# Side-chain substitutions in a nanobody against a plant phosphotransfer protein

The target is a histidine-containing phosphotransfer protein from Morella rubra. The site is a mostly helical surface with an adjoining loop.

Target sequence: MDIDALRQQIATMRQSLIDEEILDCQFIQLEQLQDSESPNFVEETITVYLNDSPRLIAAIEHGLEAPVLDYPKLDTSLHRFKSSSSSIGANKVKIEINKALQCCWDHDKEGCRAAVHRIKEEHSNLRSRVEAYFEVIQQARLAETSNPPK

Starting nanobody sequence: QVQLVESGGGLVQAGDSLRLSCAASGRTLSKYNVGWFRQALGKEREFVAVILRIGGSTYYTDSVKGRFTISRDNAKNTVYLQMNSLKPEDTAVYYCARNFYSDPDLWKDPGMSLYWGQGTQVTVSS

Backbone model:
């Protein structure tokens, strides 16, 4: 695939992530911080989030395993994951976390379980979509270094 | 990628002061929350302090409150850790780290994925 096709694919994938509300305006703010001195800022920031999120999700899931839920502890785990998700603009993940927080406040155990399941689904979709997006960006970078523009 | 270089470590006596520096290339550190961690021999890395990029709020682990001060000089692209009243328990390798997370509870998690420098040794003899 030539460099122009890769650039178009990147633009299309980015726009779909925003249009589908998978990423929100905080992601756009991350992009605005990327420059020649920090050329990988967006990918680095999201990679940190994706490396940390399985453990943060596991802490939330562990909180659901007790026969009697410790709702303050679950609330703390949910707020931690909300904070990291908000930092990169993970909008649909954040929406499901807010639903889980409401269930936690209501002491609705089965609501918490259902909301955490949806958190995991939205997180898995986010991971898949952004990893594909960064793969195409990496392909474009390699094409530029091998075939610099005239 | 932004490279972090810590400096200013050394061997000192209990009660002494040291100032650690964390430098990066260009004007890159102003884009991040920047913190210090330390790892004593045989222990996990533990959070020491963080300074936020917006507002300049600072947070410290309890054992260093009142003795350590984190500060930022964006013009020099450098973050400092001023360590006063040093104790033998402060002996560790000190690491500078950068992250976009603002929540100090995330910074206190030793398993958190962060971009780290190479570290600088601080040894406090009794």
């Amino acid at each position: 695939m030539d460099i122009d096709a890769l650039r178009q694919q990147i633009a299309t994938m980015r726009q779909s992530l925003i249009d589908e509300e998978i990423l929100d305006c905080q992601f756009i703010q991350l992009e605005q911080l990327q420059d020649s001195e920090s050329p990988n800022f967006v990918e680095e920031t999201i990679t940190v989030y994706l490396n940390d999120s399985p453990r943060l999700i596991a802490a939330i899931e562990h909180g659901l395993e007790a026969p009697v839920l410790d709702y303050p502890k679950l609330d703390t785990s949910l707020h931690r994951f909300k904070s990291s998700s908000s930092s990169i603009g993970a909008n649909k993940v954040k929406i499901e976390i807010n639903k889980a927080l409401q269930c936690c406040w209501d002491h609705d155990k089965e609501g918490c379980r259902a909301a955490v399941h949806r958190i995991k689904e939205e997180h898995s979709n986010l991971r898949s979509r952004v990893e594909a997006y960064f793969e195409v960006i990496q392909q474009a970078r390699l094409a530029e270094t091998s075939n610099p523009p005239k | 990628q932004v490279q972090l270089v810590e400096s200013g470590g050394g061997l000192v006596q209990a009660g002494d002061s040291l100032r650690l520096s964390c430098a990066a290339s260009g004007r890159t550190l102003s884009k991040y929350n920047v913190g210090w961690f330390r790892q004593a021999l045989g222990k996990e890395r533990e959070f020491v302090a963080v300074i936020l990029r917006i507002g300049g709020s600072t947070y410290y682990t309890d054992s260093v409150k009142g003795r350590f001060t984190i500060s930022r000089d964006n013009a020099k692209n450098t973050v400092y850790l001023q360590m006063n009243s040093l104790k033998p328990e402060d002996t560790a390798v000190y690491y500078c780290a950068r992250n976009f997370y603002s929540d100090p509870d995330l910074w206190k998690d030793p398993g958190m994925s962060l971009y780290w420098g190479q570290g600088t040794q601080v040894t406090v003899s009794s």

Numbering is sequential along each chain, not by an antibody scheme. The nanobody's CDR1 meets the target loop around Asp35 and Glu37, while CDR3 lies across the helices. All structures and binding effects are computed, not measured. Each trial modifies the incumbent, the best design so far.

## Trial 1: G111S+Y115R

G111S+Y115R leaves predicted affinity about as it is, and the incumbent stays. Binder Ser111 keeps glycine's backbone hydrogen bond to target Arg55. Binder Arg115 trades tyrosine's packing against target Glu44 and Val48 for a salt bridge to Glu44, possibly an even exchange.

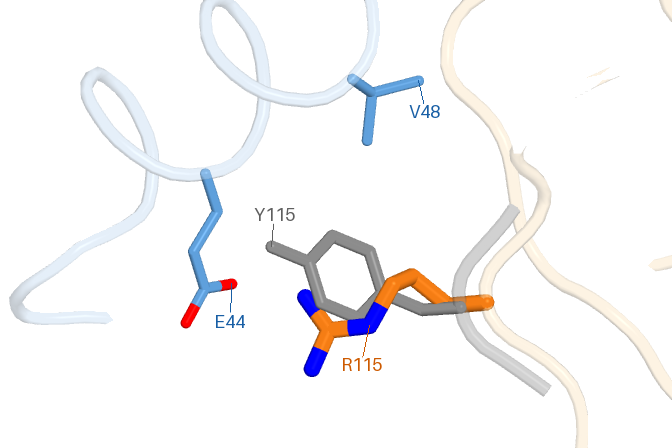
Y115R beside target Glu44 and Val48, with the old side chain gray, the new one orange and target residues blue. In every panel, a dashed line is a polar contact in that particular model; the text goes by what most predictions agree on, which may be fewer bonds.

## Trial 2: R98Y+D103N

In this binder, R98Y+D103N sharply reduces predicted binding. Neutral tyrosine cannot keep binder Arg98's salt bridge to target Glu44 and finds no lasting partner. Binder Asn103 adds a hydrogen bond to target Ser83, but the nanobody shifts and CDR1 loses contacts with target Glu37.

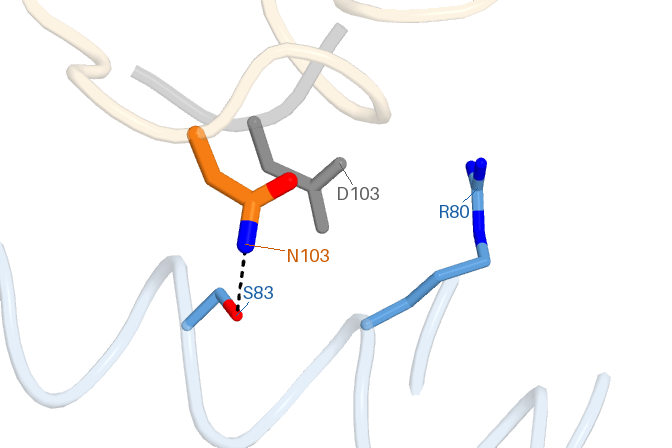
D103N beside target Arg80 and Ser83.

## Trial 3: F100L+M112F

The expected effect of F100L+M112F is much weaker binding. In the incumbent, Phe100 rests against target Leu30, Leu33, Phe41, Thr45 and Ser87, and Met112 against target Asp52 and Leu56. Leucine may underfill the largely hydrophobic patch around the ring, but the variant cannot be placed reliably and either substitution could be responsible.

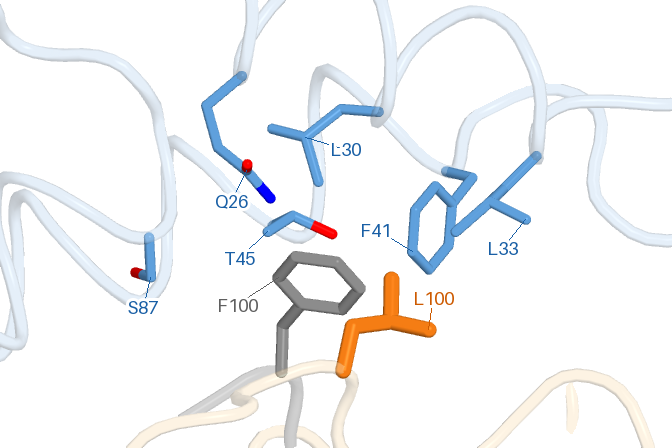
F100L among target Leu30, Leu33, Phe41 and Thr45.

## Trial 4: L106F+G111L

The L106F+G111L variant is predicted to bind better and becomes the incumbent. Binder Leu111 keeps the backbone bond to target Arg55 and adds packing against Leu56, plausibly burying nonpolar surface that glycine leaves open. Binder Phe106 retains target Arg80 and Ser84 but releases Ser83. Elsewhere, binder Ser113 gains a hydrogen bond to target Arg55, while binder Arg27 and Asp109 lose salt bridges. The gain belongs to the pair.

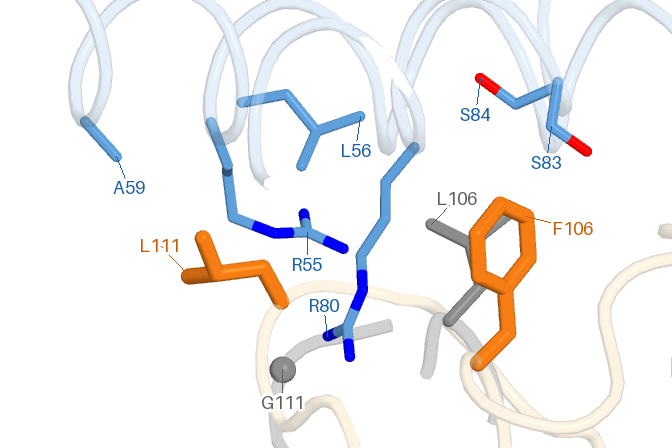
L106F+G111L near target Arg55, Leu56, Arg80 and Ser84.

## Trial 5: Y32Q+S113E

Y32Q+S113E greatly weakens predicted affinity, leaving no dependable binding geometry. Binder Tyr32 normally packs against target Phe41, and binder Ser113 hydrogen-bonds to target Asp52 and Arg55. Glutamine removes an aromatic ring, while glutamate would put a longer, negative side chain beside an aspartate, which may repel it.

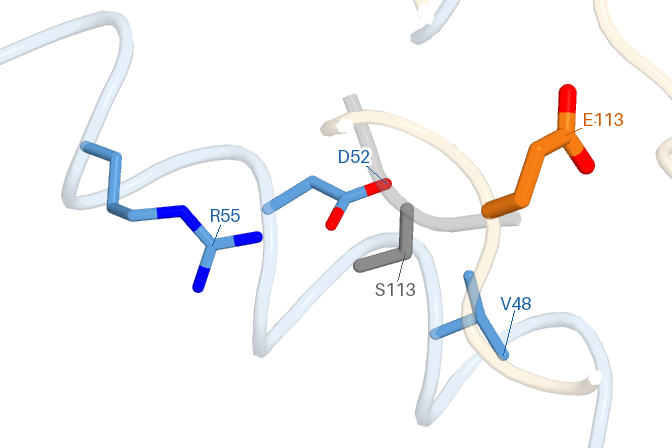
S113E laid onto the incumbent's pose, near target Val48, Asp52 and Arg55.

## Trial 6: K31H+Y101S

In this binder, K31H+Y101S strongly reduces modelled binding, and the pose becomes uncertain. Binder Lys31 forms a salt bridge with target Asp35 and hydrogen bonds to Ser38 and the Leu33 backbone. Binder Tyr101 lies against target Val48, Tyr49 and Ser84 and hydrogen-bonds to Asp52. Both replacements probably lack the reach, and histidine is mostly uncharged.

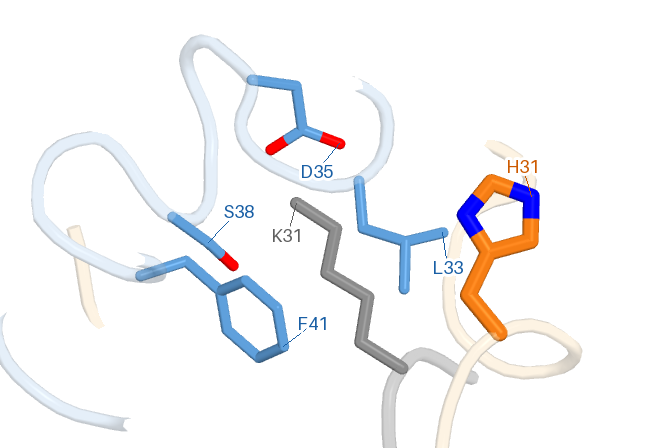
K31H beside target Leu33, Asp35, Ser38 and Phe41.

## Trial 7: F106I+M112F

The expected effect of F106I+M112F is stronger binding, and both substitutions carry forward. Binder Phe112 gives up methionine's contact with target Asp52, keeps Leu56 and reaches Arg80 and Ser84. Binder Ile106 keeps target Arg80 but leaves Ser84, perhaps making room for the new ring. Binder Ser102 and Asp103 also gain hydrogen bonds to target Ser83. The result casts suspicion on F100L in trial 3, although the backgrounds differ.

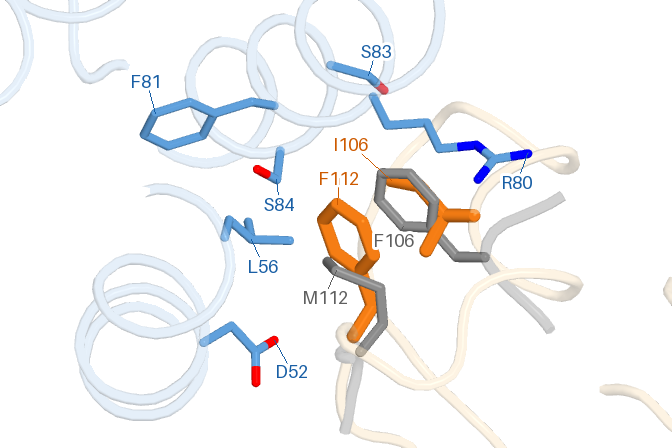
F106I+M112F near target Asp52, Leu56, Arg80 and Ser84.

## Trial 8: D109S+F112L

The D109S+F112L variant is predicted to be far less able to bind. Binder Ser109 still touches target Arg80 but lacks aspartate's salt bridge. Binder Leu112 falls back to target Asp52 and Leu56, losing Arg80 and Ser84. Both substitutions thus appear to loosen the hold on the same arginine.

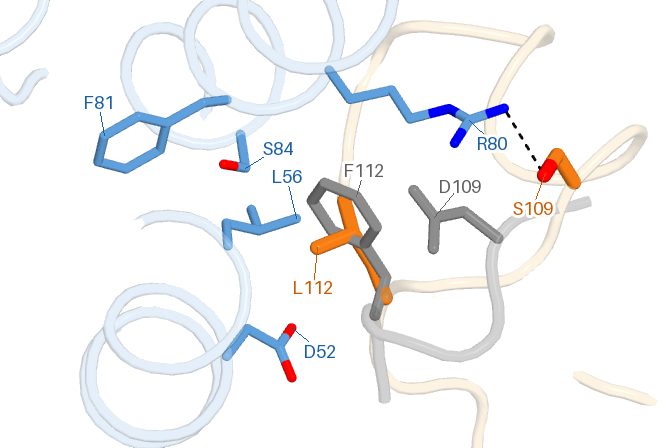
D109S+F112L near target Asp52, Leu56, Arg80 and Ser84.

## Trial 9: R27I+Y101S

R27I+Y101S severely weakens computed affinity, and no reliable complex emerges. Binder Arg27 bonds to target Glu37 through its backbone, which isoleucine could in principle preserve. Serine removes the binder Tyr101 ring that lies against target Tyr49 and Ser84, making it the likelier cause, though it is not tested alone.

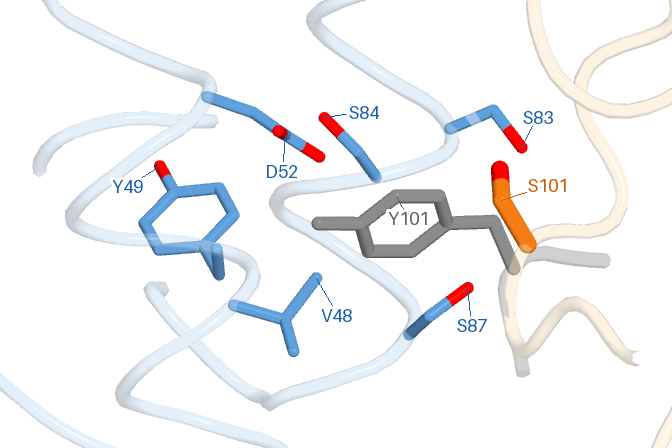
Y101S laid onto the incumbent's pose, near target Tyr49, Asp52 and Ser84.

## Trial 10: Y101N+D103R

In this binder, Y101N+D103R greatly reduces predicted binding and leaves the placement unresolved. Asparagine can hydrogen-bond but is probably too short to span target Tyr49, Asp52 and Ser84 as tyrosine does. Arginine replaces binder Asp103, which contacts target Ser83, and may be repelled by nearby Arg80.

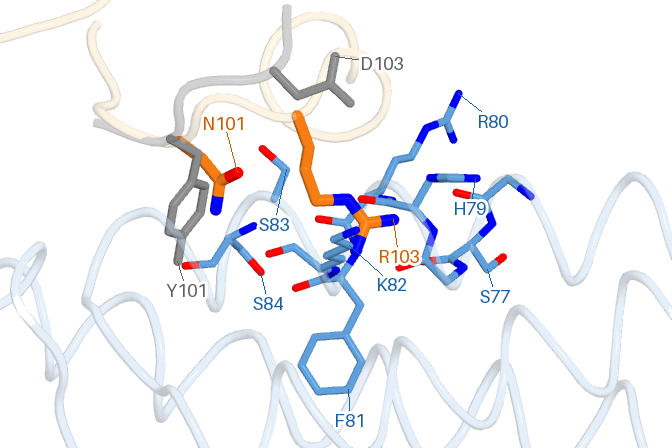
Y101N+D103R laid onto the incumbent's pose, along target Thr76 to Ser84.

## Trial 11: D103W+D109S

The expected effect of D103W+D109S is far weaker binding, with no trustworthy pose. Tryptophan adds bulk where binder Asp103 meets target Ser83, and serine again removes the charge paired with target Arg80. Crowding and lost attraction are both plausible causes.

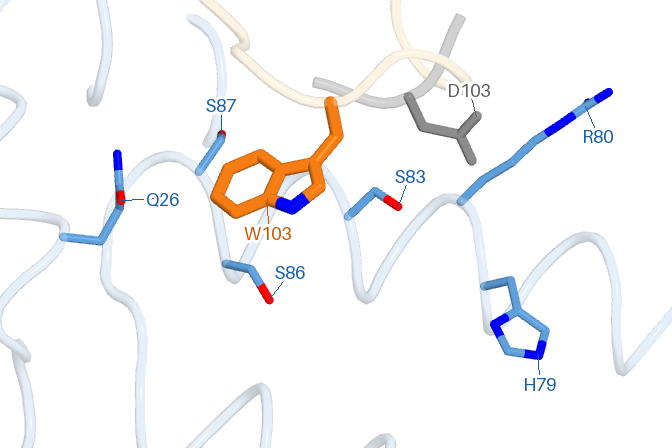
D103W near target His79, Arg80 and Ser83.

## Trial 12: R53P+F112Y

The R53P+F112Y variant is modelled as much less able to bind, and its orientation is unclear. Binder Arg53 only grazes target Leu33, but proline could distort CDR2. Tyrosine adds a hydroxyl where binder Phe112 fits against target Leu56, Arg80 and Ser84, possibly without room or a bonding partner.

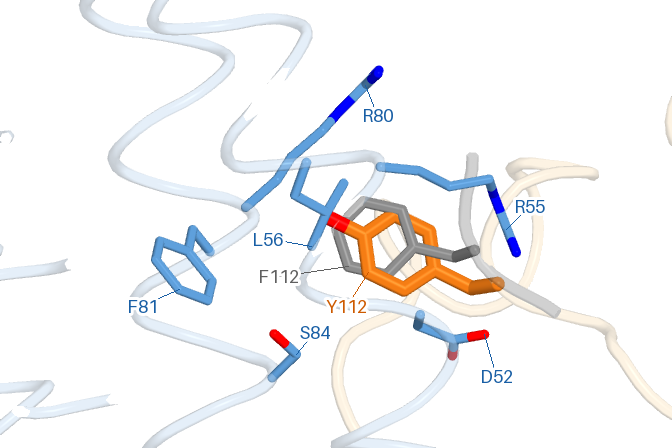
F112Y among target Leu56, Arg80, Phe81 and Ser84.

## Trial 13: G26Y+L111W

G26Y+L111W sharply weakens predicted affinity. Binder Tyr26, like glycine, only brushes target Glu37. Binder Trp111 spreads over target Arg55, Leu56 and Ala59 but loses leucine's backbone bond to Arg55. Hydrogen bonds from binder Ser102 and Asp103 also disappear, suggesting that the extra bulk unseats CDR3.

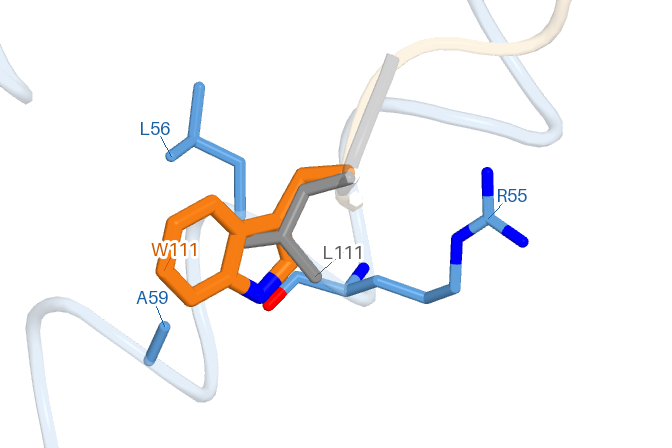
L111W beside target Arg55, Leu56 and Ala59.

## Trial 14: D105W+F112M

In this binder, D105W+F112M heavily reduces computed binding. Tryptophan forfeits binder Asp105's salt bridge to target Arg80, and binder Met112 retains only target Leu56. Binder Ile106 also parts from target Arg80, so disengagement from that residue may explain the loss.

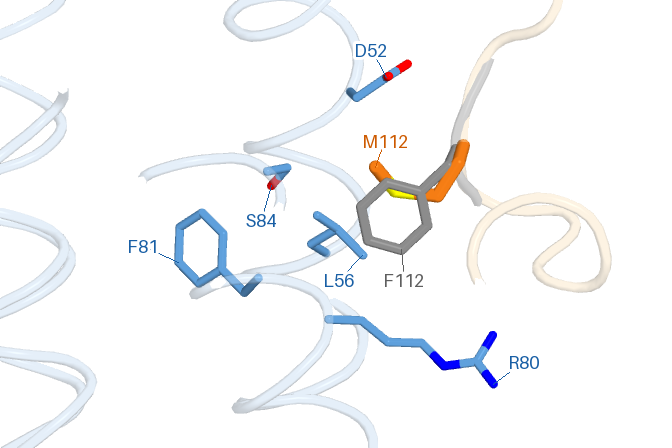
F112M near target Leu56, Arg80 and Ser84.

## Trial 15: F100M+F112M

The expected effect of F100M+F112M is much weaker binding, without a well-defined complex. The substitutions remove the binder's rings from the target patches around Phe41 and Leu56, respectively. Methionine is also hydrophobic, so the rings' shape and rigidity probably matter at one or both positions.

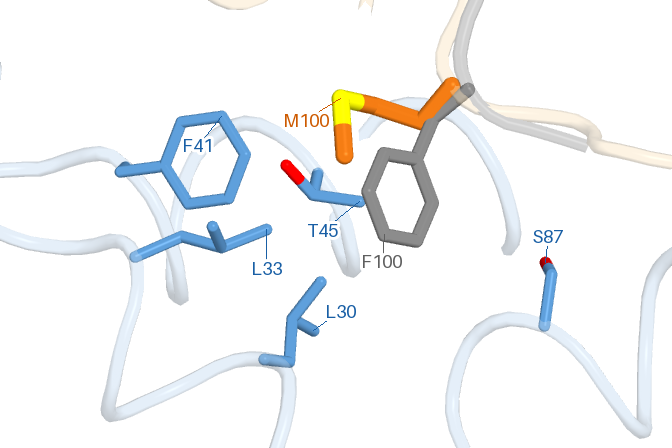
F100M among target Leu30, Leu33, Phe41, Thr45 and Ser87.

## Trial 16: S102A+S113T

The S102A+S113T variant is predicted to bind about as well, and the incumbent stays. Binder Ala102 loses serine's hydrogen bond to target Ser83 but keeps its backbone bond to Ser87. Binder Thr113 preserves the bonds to target Asp52 and Arg55 and adds contact with Val48. The effects may be small or may cancel.

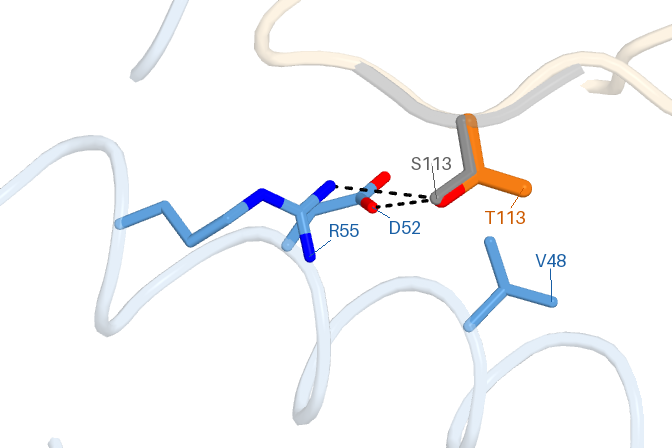
S113T beside target Val48, Asp52 and Arg55.

## Trial 17: R53I+D105L

R53I+D105L greatly weakens modelled affinity. Binder Ile53 gives up a marginal contact with target Leu33, and uncharged Leu105 loses the salt bridge to target Arg80. Binder Thr28, Lys31 and Ser102 also shed contacts. As in trial 14, the missing charge pair is a plausible contributor.

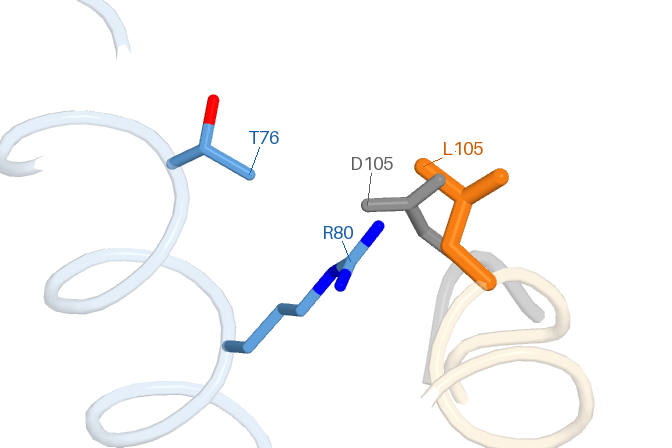
D105L beside target Thr76 and Arg80.

## Final design

The best design comes from trial 7 and carries L106I+G111L+M112F relative to the start. It is predicted to bind far better than the starting nanobody, with a confidently modelled interface.

Final sequence: QVQLVESGGGLVQAGDSLRLSCAASGRTLSKYNVGWFRQALGKEREFVAVILRIGGSTYYTDSVKGRFTISRDNAKNTVYLQMNSLKPEDTAVYYCARNFYSDPDIWKDPLFSLYWGQGTQVTVSS

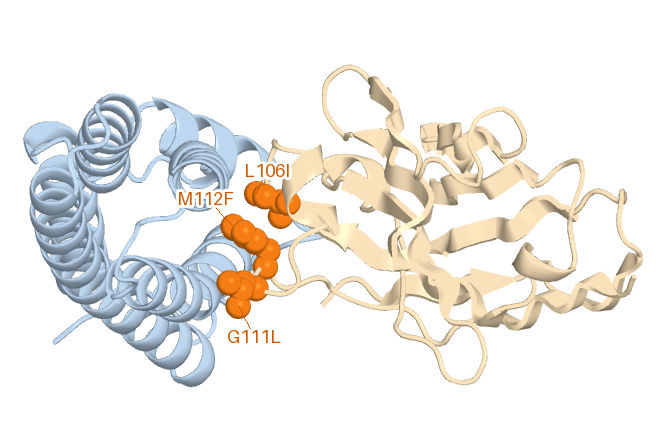
The final complex, with the target pale blue, the binder pale orange and side chains that differ from the start as orange spheres.

## What the target favors

Because substitutions come in pairs, preferences at single positions are inferences. The predictions favor an aromatic CDR3 core: Phe100 against target Leu30, Leu33 and Phe41; Tyr101 reaching target Tyr49 and Asp52; and Phe112 spanning target Leu56, Arg80 and Ser84. Medium-sized aliphatic side chains at binder positions 106 and 111 complement it.

Around this core, they favor binder Asp105 and Asp109 facing target Arg80, binder Lys31 facing target Asp35, and serine or threonine at binder position 113. They disfavor replacing the core rings with smaller or more flexible side chains, removing those charges, placing an acid beside target Asp52, and adding bulk that costs hydrogen bonds.